# Changing a nanobody against a Staphylococcus aureus TPR protein

Our target is a TPR-repeat-containing protein from Staphylococcus aureus, a putative component of menaquinone-cytochrome C reductase.

Target sequence: MEDIYKLIDDINLQKLENLDSRVNEAITTDNDDALFILGETLYNFGLMPQGLEVFRVLYHKYPDESELLIYLLKV

Starting nanobody, numbered sequentially rather than by an antibody scheme: QVQLVESGGGLVQAGGSLRLSCAASGSIFSNYVVGWYRQAPGKQRELVAAINGRGRTVYADSVKGRFTLSRDNAKNTVYLQMNSLKPEDTAVYYCNVVIGGQYWGQGTQVTVSS

Predicted starting complex, target first:
Amino acid sequence: MEDIYKLIDDINLQKLENLDSRVNEAITTDNDDALFILGETLYNFGLMPQGLEVFRVLYHKYPDESELLIYLLKV
Amino acid sequence: QVQLVESGGGLVQAGGSLRLSCAASGSIFSNYVVGWYRQAPGKQRELVAAINGRGRTVYADSVKGRFTLSRDNAKNTVYLQMNSLKPEDTAVYYCNVVIGGQYWGQGTQVTVSS
């Protein structure tokens, strides 16, 4: 149901209704490039709990991906 | 402060090609998602494509297979190659980056005649 492209578009337009449920549905996608972009979009807008959730999912798949360290090691 | 400059727009016949550029002040593109948006008269601005610092991309279904987004980090520039253009692609095209706040370029007009 959730189109990850539409979710990214809505975030960029500040249409944030039901964000948590939409992110939770989007993380089930097989499109990892879109997931990376979703996570980065969330972080860039300051939506940190949601962005971290996306990056934790990606980290489970790709624990050696250095791109994720930028986001997961922030304290 | 970030300034974005789009270029490459113009008038082209249907089936033709254009290449849009988005250049930014500073070296900010290597770490951030850059998006291309378009807005036709009377319509909402819509995302066309986005690219991250590692070259990962997403595309709207309406442009997939026809448009290609790429980046040149040395020039701090993102390119949108638009092929097989259709009259419905007519719009002002904007590039965008979010760094604490949203930054938009001035827009470049693309007009596709039939």
């Amino acid at each position: 149901m959730e189109d990850i492209y539409k979710l990214i578009d809505d975030i960029n337009l500040q249409k944030l209704e039901n964000l948590d449920s939409r992110v939770n549905e989007a993380i089930t996608t097989d499109n990892d490039d879109a997931l990376f972009i979703l996570g980065e979009t969330l972080y860039n807008f300051g939506l940190m709990p949601q962005g971290l959730e996306v990056f934790r999912v990606l980290y489970h798949k790709y624990p050696d991906e250095s791109e994720l360290l930028i986001y997961l090691l922030k304290v | 402060q970030v300034q974005l400059v789009e270029s490459g727009g113009g008038l082209v016949q249907a089936g033709g090609s254009l290449r849009l550029s988005c250049a930014a002040s500073g070296s900010i593109f290597s770490n951030y998602v850059v998006g291309w948006y378009r807005q036709a008269p009377g319509k909402q601005r819509e995302l066309v494509a986005a690219i991250n610092g590692r070259g990962r991309t997403v595309y709207a279904d309406s442009v997939k297979g026809r448009f290609t987004l790429s980046r040149d980090n040395a020039k701090n520039t993102v390119y949108l190659q638009m092929n097989s253009l259709k009259p419905e692609d007519t719009a002002v095209y904007y590039c965008n980056v979010v760094i604490g706040g949203q930054y938009w370029g001035q827009g470049t007009q693309v007009t596709v005649s039939s």

All the structures and binding outcomes here are computed predictions, not measurements.

Trial 1. We begin with three changes in the binder's CDR3 loop: V98F, I99S and G100E. V98 rests against target N44 and F45, I99 has no lasting contact, and G100 grazes target N44. Predicted affinity is higher, and we carry all three forward. F98 lies against target I8 and N12, E100 takes up the contact with target F45, and S99 stays at the margin. Framework contacts shift too, with binder Y37 gaining a hydrogen bond to target D9. The loop may now cover more of the helical surface, though we cannot credit any single change.

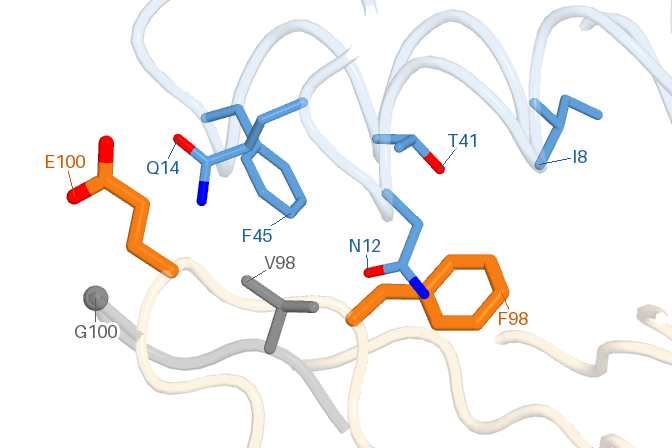
V98F and G100E in superimposed binders near target I8, N12 and F45, with old side chains gray, new ones orange and target residues blue. Only one of the repeated predictions is pictured each time, with dashes for its possible hydrogen bonds; the discussion ignores those that don't recur across predictions.

Trial 2. Next come A50V, R56H and F98R. In CDR2, A50 brushes target I37, while R56 lies against target D33 and F36 and forms salt bridges with D33, E65 and E67. F98 covers target I8 and N12. This variant is expected to be a far weaker binder than the best design so far. It has no reliable placement on the target, so we have no new contacts to inspect. One possible cost is putting a charge beside the hydrophobic target I8.

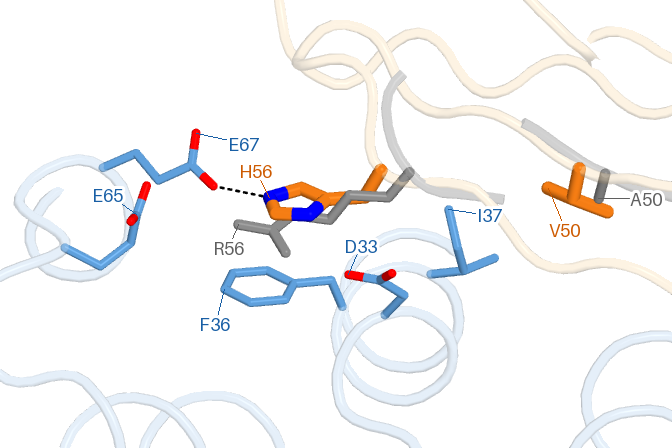
R56H and A50V, shown with target D33, F36, I37, E65 and E67.

Trial 3. Now consider Y32N, Y59L and E100R. Binder Y32 leans on target N44, Y59 just reaches target Y5, and E100 sits against target F45. Predicted affinity is about the same, and we leave these changes behind. N32 only skims target E40 and N44, L59 remains peripheral, and R100 still meets F45. Since the charge reversal is tolerated, position 100 may be using the carbon stretch of its side chain, which glutamate and arginine can both lay against a ring.

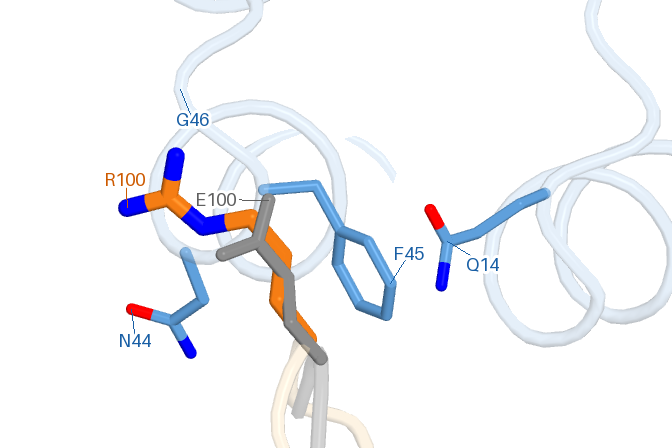
E100R beside target Q14, N44 and F45.

Trial 4. We try Y32I, R56Y and E100D. Y32 contacts target N44, R56 reaches target F36 and the acidic trio D33, E65 and E67, and E100 contacts target F45. The predicted effect is strongly negative, and no trustworthy complex emerges. A rigid ring at 56 and a shorter side chain at 100 could both fit poorly where long, flexible residues sit, but that is conjecture.

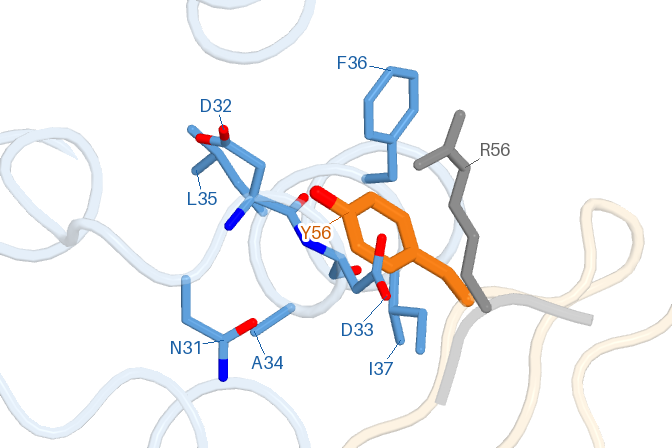
R56Y in an overlay with target D33, F36, I37 and their neighbours.

Trial 5. Here is a single change, V58I, at a CDR2 residue that nestles among target Y5, A34 and I37. The modelled interaction gets stronger, and this becomes the best design so far. I58 keeps those partners and also reaches target I8. Isoleucine retains valine's branched shape while adding one carbon, so it probably fills spare room in this hydrophobic patch. With nothing else altered, we can assign the gain to this change.

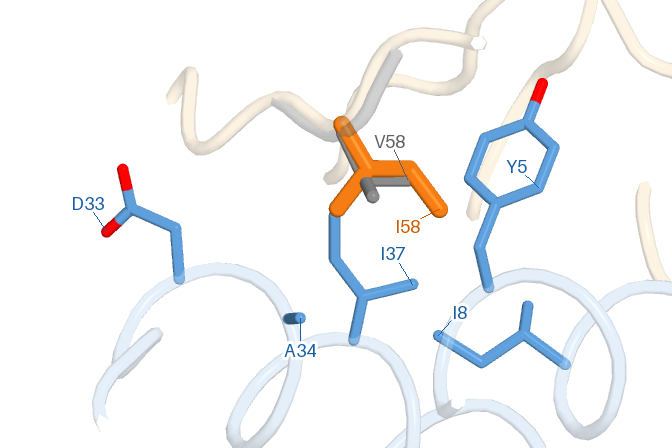
V58I among target Y5, I8, A34 and I37.

Trial 6. Take R56T, T57G and Q102K together. R56 holds its salt bridges and its contact with target F36, T57 grazes target D33 and I37, and Q102 in CDR3 hydrogen-bonds to the backbone of target N12. Predicted affinity is lower. T56 reaches only D33, and binder I58 loses target I8, although K102 adds a hydrogen bond to N12. Threonine may be too short to cover this surface, and glycine may loosen the strand leading into I58.

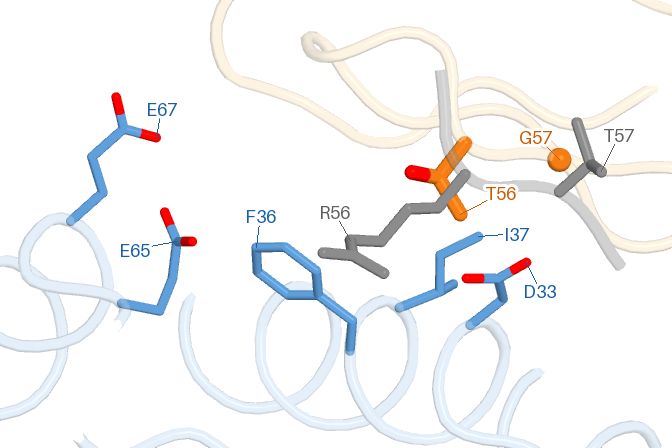
R56T and T57G, with target D33, F36, I37, E65 and E67.

Trial 7. The changes are N31L, N52I and F98W. N31 in CDR1 lightly touches target N44, N52 in CDR2 hydrogen-bonds to target E40, and F98 sits on target I8 and N12. The modelled interaction gets much weaker, with no dependable binding arrangement. Isoleucine's side chain cannot donate a hydrogen bond to E40, and tryptophan may be too bulky at 98. Either could contribute.

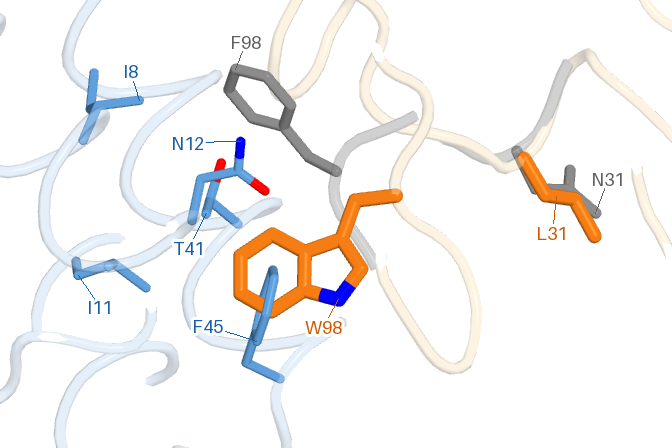
An overlay of F98W and N31L, with target I8, N12, T41 and F45.

Trial 8. We turn to V33H, T57R and E100Q. V33 in CDR1 fits against target I37 and E40, T57 skims target D33 and I37, and E100 rests on target F45. The result is expected to be a much weaker binder. H33 and R57 make only glancing contacts, and Q100 leaves the target. Binder R54 also loses its salt bridge to target E67, and binder Y37 its hydrogen bond to target D9. Perhaps the larger, more polar histidine disturbs a close fit over I37, though it is not tested alone.

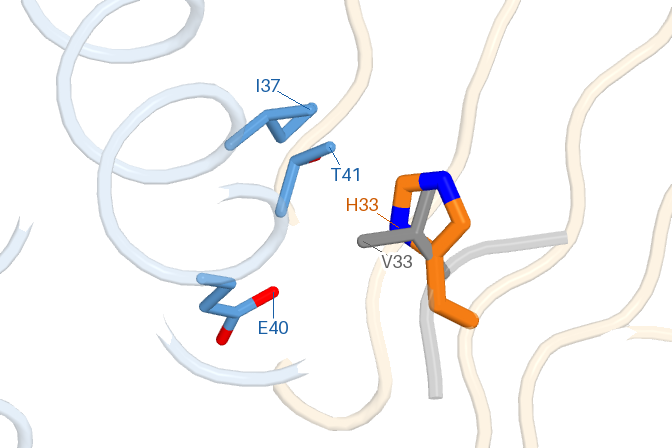
V33H next to target I37, E40 and T41.

Trial 9. What about R56M by itself? Recall that this arginine lies along target D33 and F36 and pairs its charge with D33, E65 and E67. The predicted effect is neutral, so the best design so far keeps arginine. M56 gives up the salt bridges but still contacts D33 and F36, and binder R54 now meets F36 too. So those salt bridges appear dispensable. Charged pairs must pay for shedding water, and a long, flexible, uncharged side chain may serve just as well.

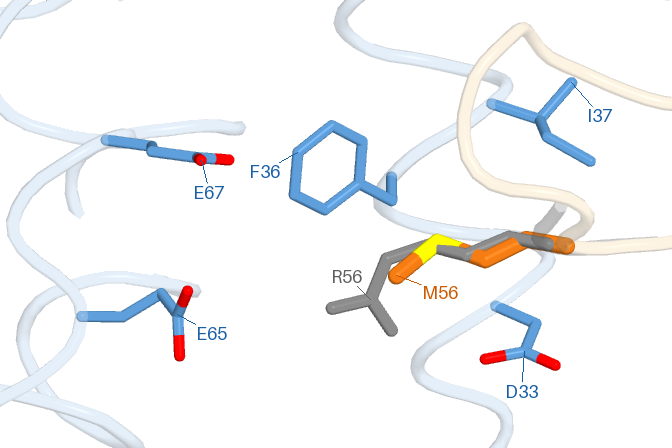
R56M with target D33, F36, I37, E65 and E67.

Trial 10. Now R56M comes with two CDR1 changes, N31D and V34M. N31 only brushes target N44, V34 has no lasting target contact, and R56 has the partners we just saw. The predicted effect is positive, and all three changes join the best design so far. M56 spans target D33, F36 and I37, and binder F98 gains a backbone hydrogen bond with target N44. Because R56M alone is neutral, the gain seems to need at least one CDR1 change. Yet neither D31 nor M34 makes a new contact, so their role is unexplained.

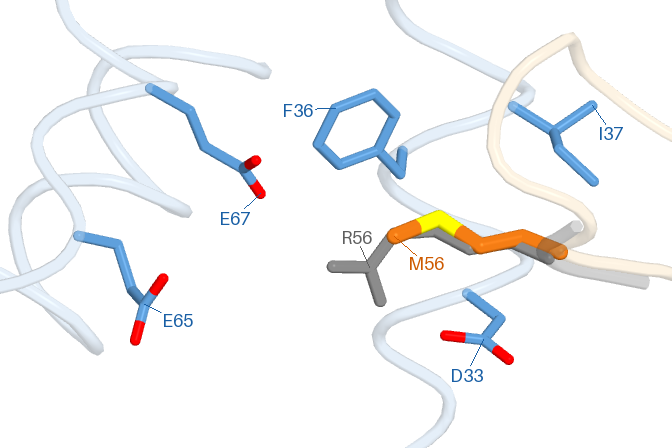
R56M in this combination, near target D33, F36, I37, E65 and E67.

Trial 11. Next we make M56L, S99V and E100N. M56 covers target D33, F36 and I37, S99 grazes target N12, N44 and F45, and E100 lies against F45. Predicted affinity is far lower. The nanobody docks differently, with L56 against target D64, S66 and L69, and neither V99 nor N100 steadily engaged. Branching at 56 or shortening at 100 may spoil the original fit, suggesting that shape matters alongside hydrophobicity.

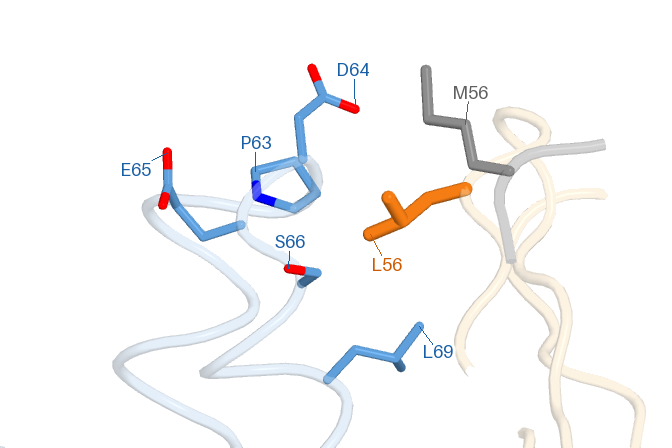
M56L in superimposed binders, with target D64, S66 and L69.

Trial 12. The only change is I58P, at the residue surrounded by target Y5, I8, A34 and I37. The modelled interaction becomes far weaker, and the binder cannot be placed with confidence. Proline has less reach than isoleucine, lacks a backbone amide hydrogen and restricts the chain's geometry. It probably both leaves the hydrophobic patch unfilled and distorts the strand.

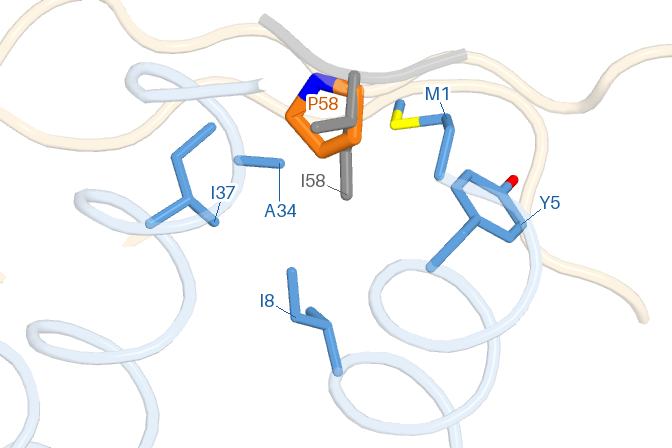
I58P in an overlay with target Y5, I8, A34 and I37.

Trial 13. We combine M56V, Y59Q and F98W. M56 lies across target D33, F36 and I37, and Y59 skims target Y5. F98 contacts target I8 and N12, with a backbone hydrogen bond to N44. This is expected to be a far weaker binder. It settles in another orientation, with V56 on target D64, S66 and L69, and W98 on the target's own R56, L72 and L73. Both variants carrying W98 fare badly, which hints at a size limit, but the short valine at 56 could also be responsible.

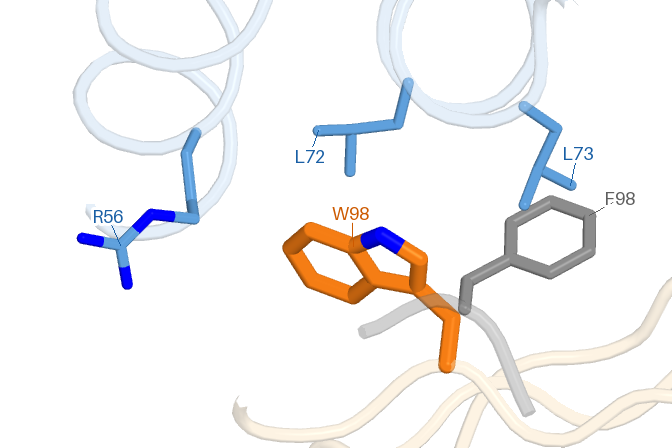
F98W in superimposed binders, beside target R56, L72 and L73.

Trial 14. Consider A50E, N96D and F98P. A50 just touches target I37, N96 in CDR3 hydrogen-bonds to target N12, and F98 engages target I8, N12 and N44. The predicted effect is large and negative. E50 finds a hydrogen bond to N12 and P98 meets target N12 and F45, but D96 disengages, and binder Y37 loses target D9 and L13. Two added carboxylates may be costly against an already acidic target, and proline may reshape CDR3.

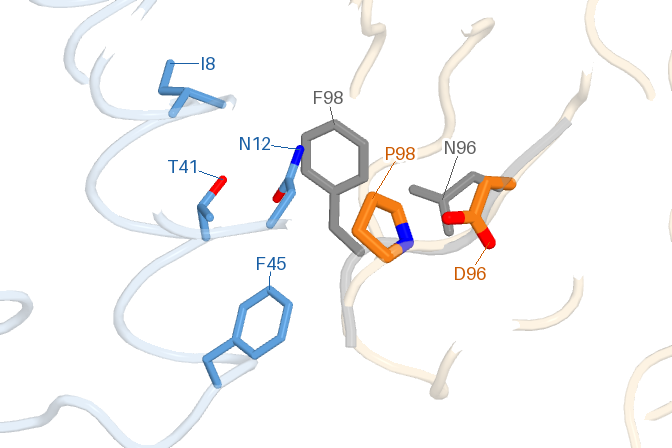
F98P and N96D near target I8, N12, T41 and F45.

Trial 15. Here we have M56T, S99L and E100Q. M56 rests on target D33, F36 and I37, S99 sits loosely by target N12, N44 and F45, and E100 leans on F45. Predicted affinity is much lower. T56 retains only D33, and binder L47 loses its hold on target Y5, even though Q100 keeps F45 and adds a backbone hydrogen bond with target Q14. As in trial 6, threonine fails to reach F36, which plausibly contributes, although neither trial isolates it.

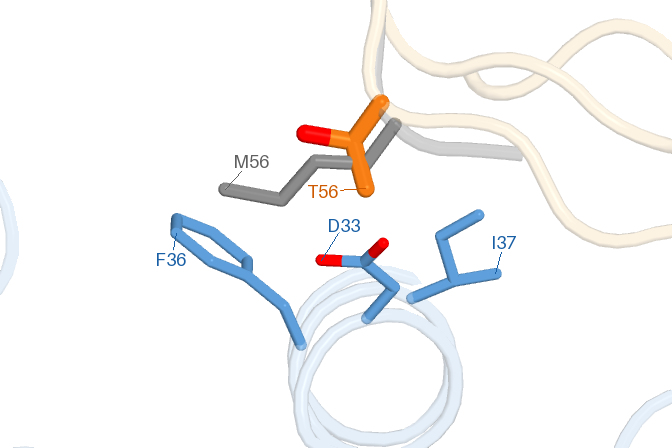
M56T beside target D33, F36 and I37.

Trial 16. We try Y59R, F98N and S99H. Y59 grazes target Y5, F98 engages target I8, N12 and N44, and S99 brushes target N12, N44 and F45. The modelled interaction gets much weaker. N98 hydrogen-bonds to N12 and contacts N44 and F45, but no longer covers I8, while binder Y37 loses target D9. The new polar contacts apparently do not make up for this lost packing, though the other two changes may share the blame.

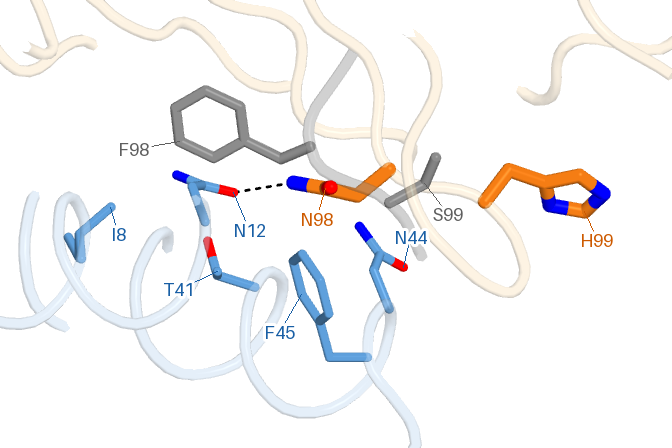
F98N and S99H with target I8, N12, N44 and F45.

The best design overall is the one from trial 10. It carries N31D, V34M, R56M, V58I, V98F, I99S and G100E. Its interface is predicted with confidence, and it is expected to be a far stronger binder than our starting nanobody.

Final sequence: QVQLVESGGGLVQAGGSLRLSCAASGSIFSDYVMGWYRQAPGKQRELVAAINGRGMTIYADSVKGRFTLSRDNAKNTVYLQMNSLKPEDTAVYYCNVFSEGQYWGQGTQVTVSS

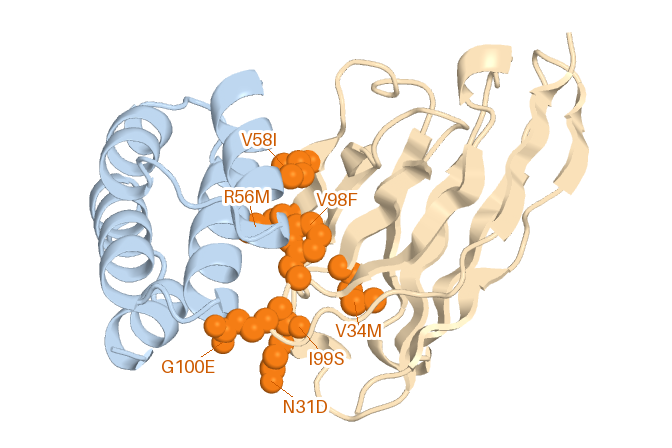
The whole final complex, with the target pale blue, the binder pale orange and side chains that differ from the start as orange spheres.

So what does this target want? The predictions favor well-fitted hydrophobic side chains across its helices. The clearest case is isoleucine at binder position 58, against target Y5, I8, A34 and I37. At 98 they favor phenylalanine over target I8 and N12, though that evidence comes from combined changes. Position 56 does best with a long, flexible side chain that reaches target F36, either methionine or arginine. Position 100 likewise seems to need reach toward target F45 more than a particular charge.

Around these, the favored design keeps a compact V33 on target I37 and several polar links: binder N52 to target E40, binder R54 to target E67, and binder N96 to target N12. It also includes D31 and M34, whose separate effects are unknown. The framework takes part as well, with Y37 bonding to target D9 and N12, and L47, V48 and A60 holding target Y5.

The predictions argue against proline at 58 and, less directly, against short, branched or ring-shaped residues at 56, replacing F98, adding bulk at 33, and placing acids at 50 and 96. Several variants gain hydrogen bonds and still have lower predicted affinity, so preserve the packing before adding polar contacts.